Side-chain replacements in a nanobody against a Pseudomonas galactosyldiacylglycerol synthase

The target is galactosyldiacylglycerol synthase from Pseudomonas, possibly a single domain of it: MNHSIMGVVPDEDFASFEEALPLSTQELMEIMGWEKLQDCVFDYLLTEEQVSEIEDATGQKMPPHLNLFLTSHE

The starting binder is a nanobody, numbered sequentially along its chain: QVQLVESGGGLVQAGGSLRLSCAASGFTSYISILAWFRRAPGKEREFVAAIKLYSGSTFYTDSVKGRFTISRDHAKNTVSLQMNSLRPEDTAVYYCATWDMYRQEFYWGQGTRVTVSA

The site takes in target residues Val41 to Leu45, along with strand residues including Phe69, Thr71 and His73. It offers hydrophobic surfaces and the negative charge of target Asp43 to the nanobody's framework and its three binding loops, CDR1 to CDR3. All structures and outcomes described here are computed predictions, unverified by measurement.

The first round makes the CDR3 replacement Trp99His, and the predicted outcome is no real change in binding. Like tryptophan, histidine rests against target Phe42 and Tyr44 and hydrogen-bonds to the Asp43 backbone, so a smaller ring appears able to do the same work. The starting design remains the best design so far.

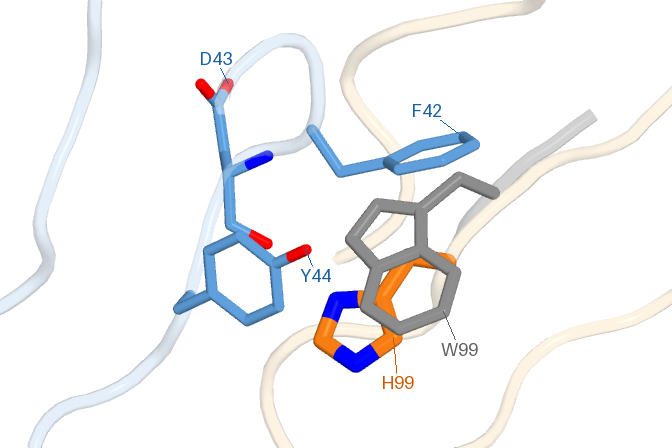
Trp99His beside target Phe42, Asp43 and Tyr44, with the old side chain gray, the new one orange and target residues blue. The close-ups each come from a single predicted structure, whose polar contacts are dashed; the text follows the consensus of the predictions, so the two can differ.

The next variant carries Gln104Phe, also in CDR3, and is modelled as neutral for binding. Glutamine lies against target Tyr44 and hydrogen-bonds to the Leu45 backbone, whereas phenylalanine packs against both residues. The added packing may offset the lost bond, and the replacement is not kept.

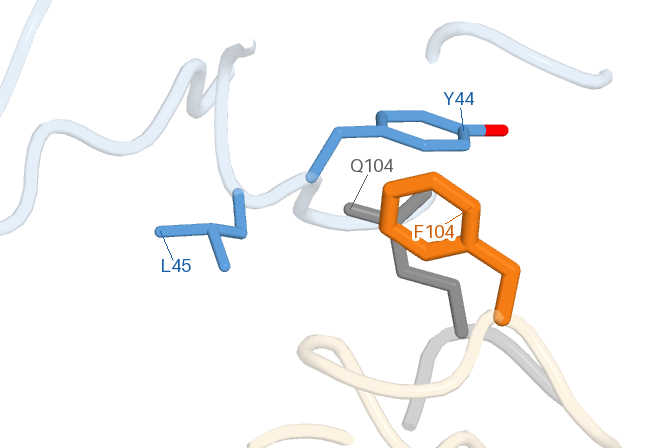
Gln104Phe beside target Tyr44 and Leu45.

Predicted binding by Phe59Arg/Met101Thr/Tyr102Val falls far below that of the best design so far. Binder Phe59 in CDR2 originally covers target Met1, Val41, His73 and Glu74, while binder Met101 and Tyr102 in CDR3 both meet target Phe69. The variant cannot be placed reliably on the target. Lost hydrophobic packing is a plausible cause, but no single replacement can be blamed.

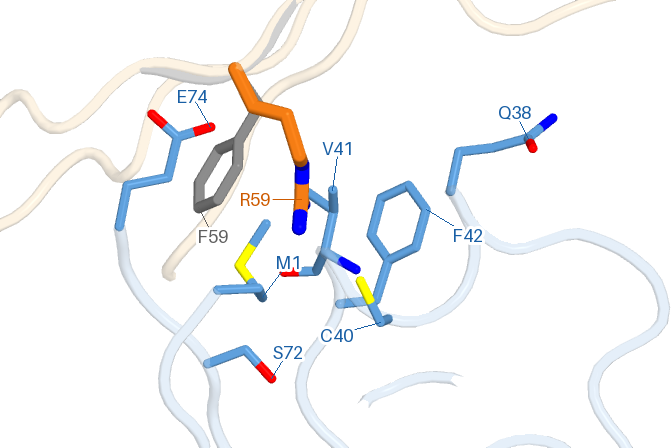
Phe59Arg, laid onto the earlier design's pose, near target Met1, Val41 and Glu74.

The expected outcome of Tyr30Phe/Ser32Asn/Tyr102Arg is essentially unchanged binding. In CDR1, Phe30 grazes target Leu45 where tyrosine had no steady contact, and Asn32 preserves serine's hydrogen bond to target Asp43. Binder position 102 shifts its packing from target Phe69 to Leu45. These changes seem tolerated together, but none is carried forward.

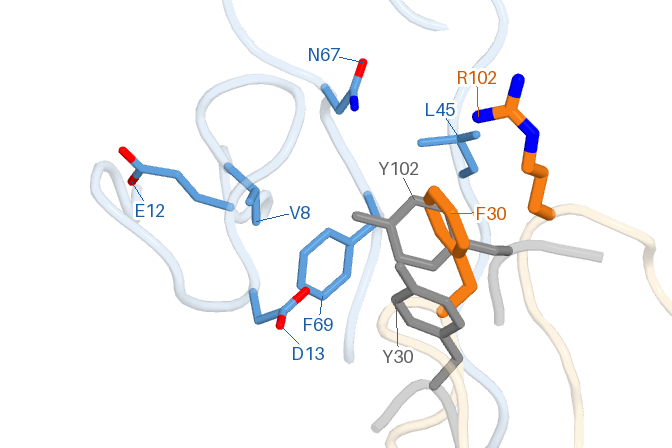
Tyr102Arg and Tyr30Phe near target Asp13, Leu45, Asn67 and Phe69.

For Gln104Asn, the computed verdict is neutral. The shorter amide gives up glutamine's packing and backbone hydrogen bond, and only brushes target Asp43, Tyr44 and Leu45. This suggests that glutamine's contacts contribute little overall.

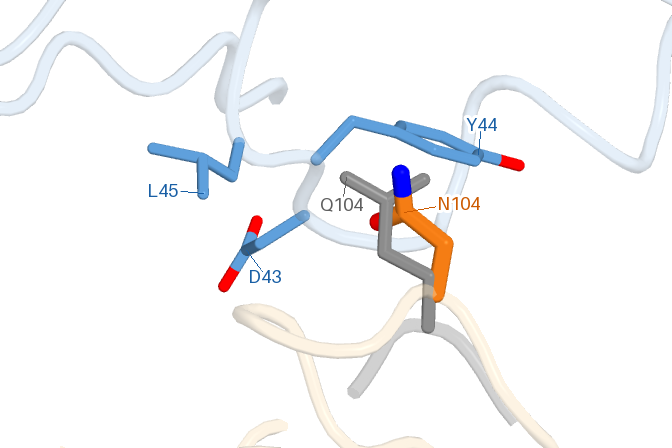
Gln104Asn beside target Asp43, Tyr44 and Leu45.

Binding by Lys52His/Phe59Trp/Gln104Met is predicted to trail that of the best design so far. Binder Lys52 in CDR2 forms a salt bridge with target Asp43 and hydrogen-bonds to target Thr71 and the Ser72 backbone. Histidine, shorter and mostly uncharged, may be a poor substitute. However, the variant's pose is uncertain, and the replacements at 59 and 104 could also be responsible.

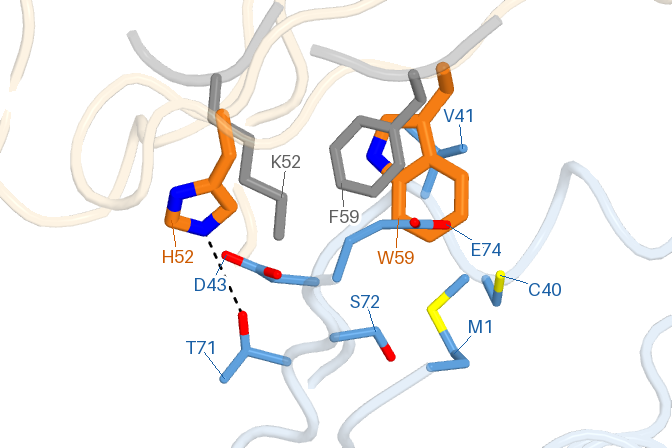
Phe59Trp and Lys52His near target Met1, Val41, Asp43 and Thr71.

The outcome of Ile33Thr, in CDR1, is a predicted gain in binding. Isoleucine touches target Val41 and Phe42, and threonine keeps only the Phe42 contact. Meanwhile binder Lys52 gains a hydrogen bond to the target Val41 backbone, and binder Tyr30 reaches target Phe69. The smaller side chain may let its neighbors settle more favorably. This variant becomes the best design so far.

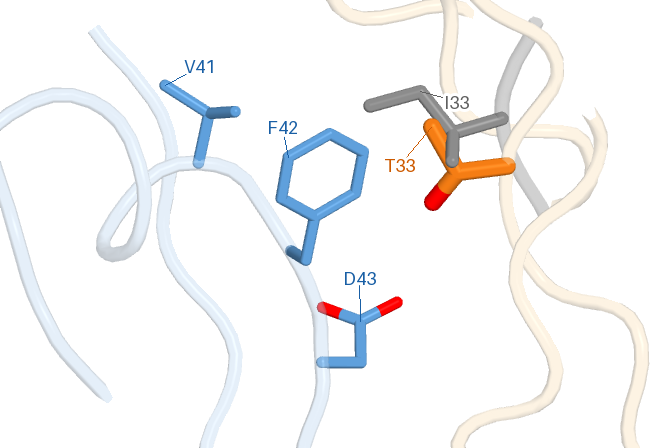
Ile33Thr beside target Val41, Phe42 and Asp43.

Adding Ser29Gly/Leu34Met/Ser55Asp is modelled as stabilizing for binding. In CDR1, position 29 loses a faint contact with target Asp13, and position 34 has no steady target contact before or after. In CDR2, Asp55 makes a hydrogen bond to target His73 that serine lacked, and neighboring Tyr54 gains packing and a hydrogen bond with target Asp43. This round cannot apportion the credit, and all three replacements are carried forward.

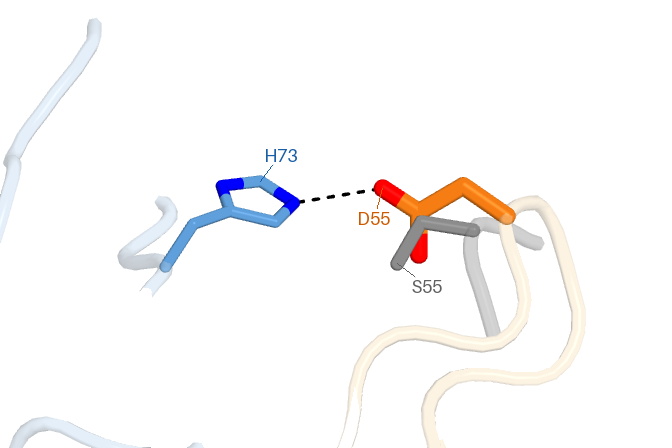
Ser55Asp beside target His73.

Computed binding by Met34Leu/Tyr54Arg/Met101Tyr falls short of the best design so far. Binder Tyr54 hydrogen-bonds to target Asp43 and Thr71, whereas arginine turns to the backbone of target Asp13. Binder position 101 keeps its contact with target Phe69 but loses Asp43, and position 34 still makes none. Poorer coverage of target Asp43 may explain the decline.

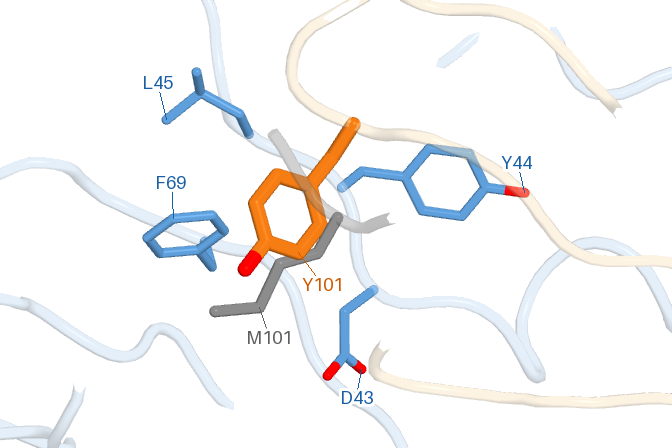
Met101Tyr beside target Asp43, Tyr44, Leu45 and Phe69.

The predicted outcome of Asp55Ser alone is a loss of binding. Serine scarcely reaches target His73, so that hydrogen bond disappears. Binder Lys52 also loses its packing with this histidine, and binder Tyr54 its hold on target Asp43. Aspartate is retained, and it appears to help both directly and by positioning the rest of CDR2.

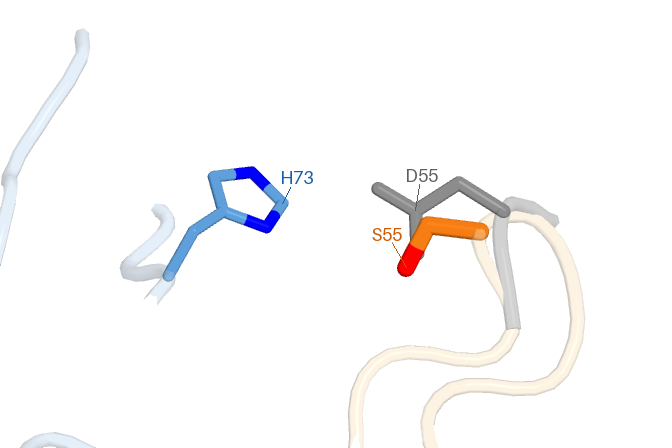
Asp55Ser beside target His73.

The Ser32Val variant is computed to be neutral for binding. Valine has no hydroxyl, so it loses serine's hydrogen bond to target Asp43 and makes no steady contact of its own. That bond seems dispensable, perhaps because other binder residues still engage the carboxylate. Serine stays.

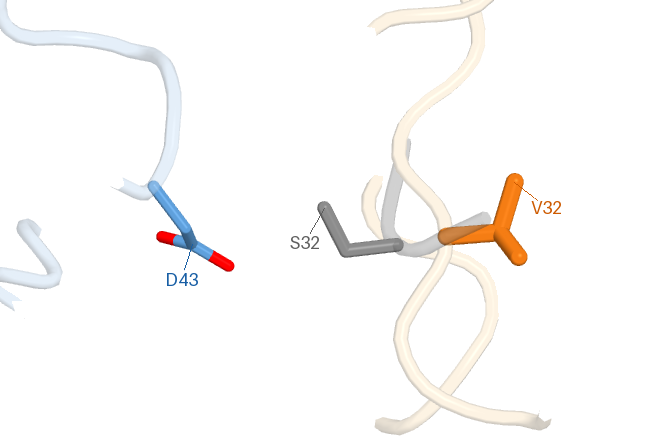
Ser32Val beside target Asp43.

Binding by Lys52Tyr is expected to lag far behind that of the best design so far. Tyrosine touches and hydrogen-bonds to target Asp43, but lysine's salt bridge is gone, along with its contacts to target Val41, Thr71 and His73. Binder Ala35 and Phe37 also lose target Phe42. A flexible, positively charged side chain probably suits this spot much better than a rigid, neutral ring.

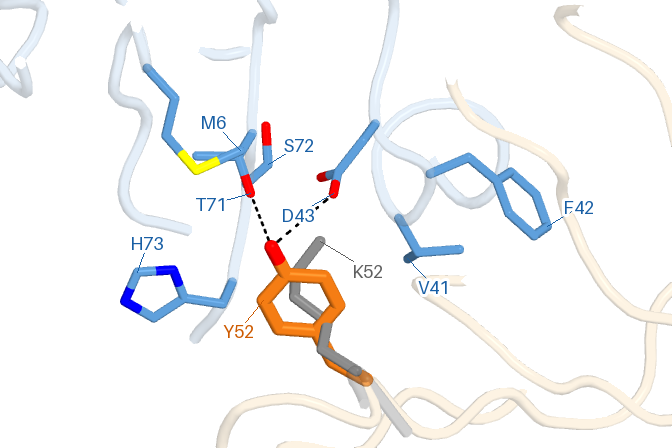
Lys52Tyr among target Val41, Asp43, Thr71 and His73.

The outcome of Phe106Trp, in CDR3, is a modelled loss of binding. Either ring lies against target Phe42, but with tryptophan the binder's framework Phe47 loses that residue, and binder Lys65 loses a salt bridge to target Glu74. Other contacts form, including a salt bridge from binder Glu44 to target Lys36, so the larger ring may shift the whole interface into a less favorable fit.

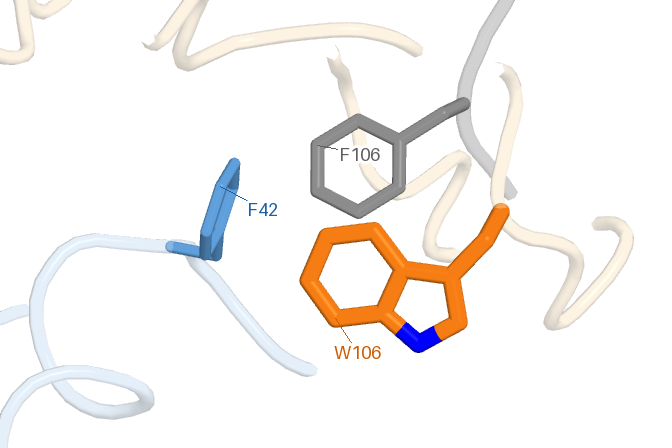
Phe106Trp beside target Phe42.

For Met101Tyr alone, the predicted verdict is neutral, and methionine stays. Tyrosine again keeps the packing with target Phe69 and gives up that with Asp43. The earlier decline with Met34Leu/Tyr54Arg/Met101Tyr therefore probably involves another replacement, most plausibly the one at 54, which contacts the target.

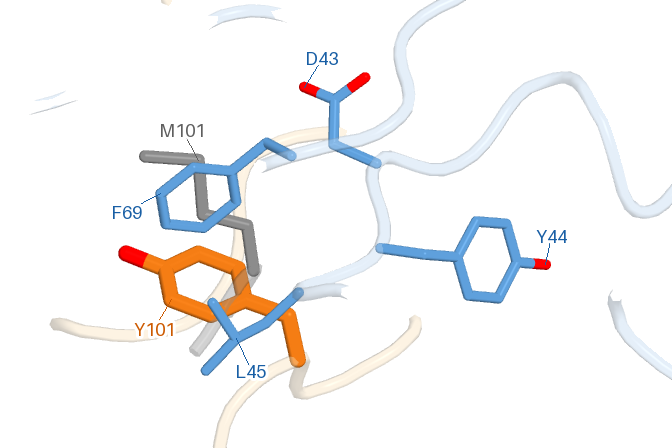
Met101Tyr near target Asp43, Tyr44, Leu45 and Phe69.

Predicted binding by Gln104Leu surpasses that of the best design so far, and leucine is carried forward. It stays against target Tyr44 while dropping the hydrogen bond to the Leu45 backbone. A compact nonpolar side chain may suit that ring and cost less to remove from water than an amide. The contacts alone do not explain the gain, and phenylalanine brought none in the starting design.

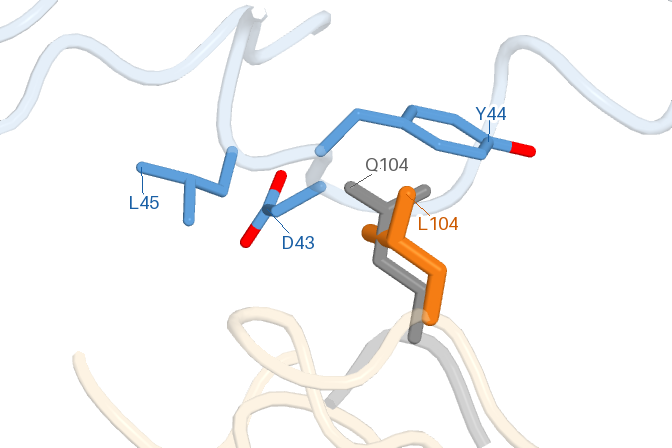
Gln104Leu beside target Asp43, Tyr44 and Leu45.

The computed outcome of Tyr54Arg/Met101Tyr/Leu104Gln is a large loss of binding. Binder position 54 trades its hydrogen bonds to target Asp43 and Thr71 for packing with Met6. Position 101 exchanges packing with target Phe69 for Leu45, and glutamine at 104 regains its backbone bond. Removing Tyr54 and undoing the leucine probably both contribute, though their shares are unknown.

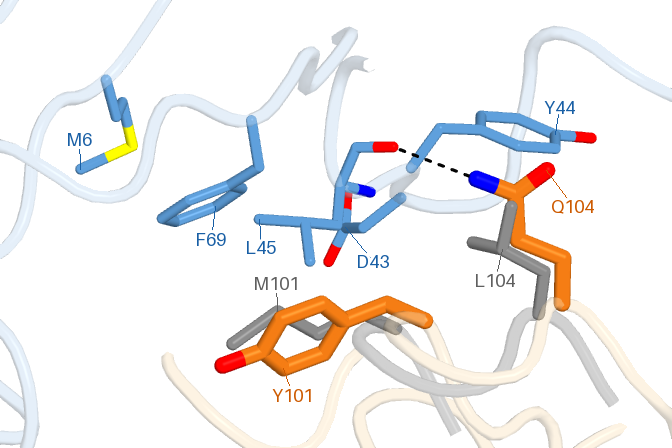
Met101Tyr and Leu104Gln near target Asp43, Tyr44, Leu45 and Phe69.

The Thr33Tyr variant is modelled as strongly destabilizing for binding. Tyrosine keeps threonine's contact with target Phe42 and adds hydrogen bonds to target Asp43 and the Val41 backbone. However, binder Ser32 and Tyr54 lose their packing with target Asp43, and binder Ala35 loses target Phe42. The bulky ring seems to gain its contacts by displacing its neighbors.

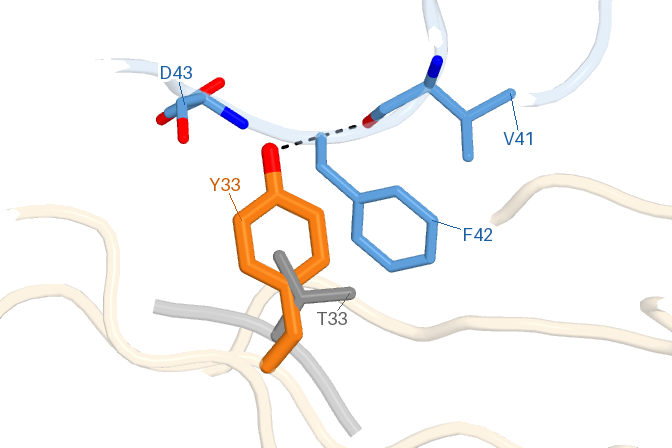
Thr33Tyr beside target Val41, Phe42 and Asp43.

The best design overall carries Ser29Gly/Ile33Thr/Leu34Met/Ser55Asp/Gln104Leu and is predicted to bind far better than the start: QVQLVESGGGLVQAGGSLRLSCAASGFTGYISTMAWFRRAPGKEREFVAAIKLYDGSTFYTDSVKGRFTISRDHAKNTVSLQMNSLRPEDTAVYYCATWDMYRLEFYWGQGTRVTVSA

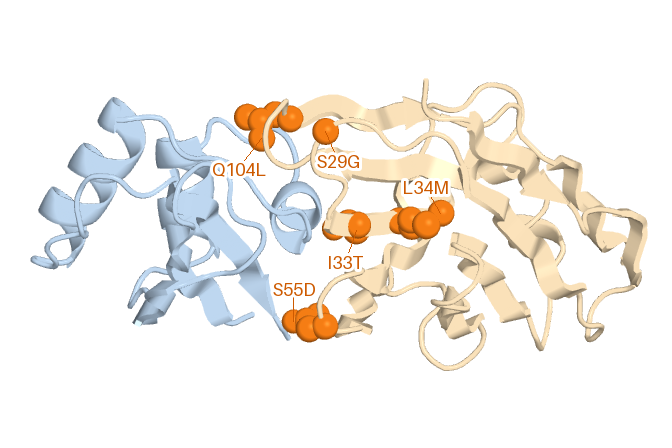
The whole final complex, with the target pale blue, the binder pale orange and side chains that differ from the start as orange spheres.

The predictions favor a binder that surrounds target Phe42 with closely fitted side chains and meets target Asp43 with charge and hydrogen bonds. Binder Thr33, Ala35, Phe37, Phe47, Trp99 and Phe106 supply the packing. In CDR2, the preferred residues are a positive lysine at 52, probably a tyrosine at 54, and an aspartate at 55 to engage target His73. Leucine is favored at 104, against target Tyr44. Phenylalanine at 59 covers a broad patch and seems worth keeping, although it is never varied alone.

Binder positions 32, 99 and 101 tolerate the single replacements tried. The predictions disfavor larger rings at 33 and 106, tyrosine at 52, serine at 55 and the combinations containing arginine at 54. At this site, a side chain's new contacts appear to count for little when they disturb the packing around it.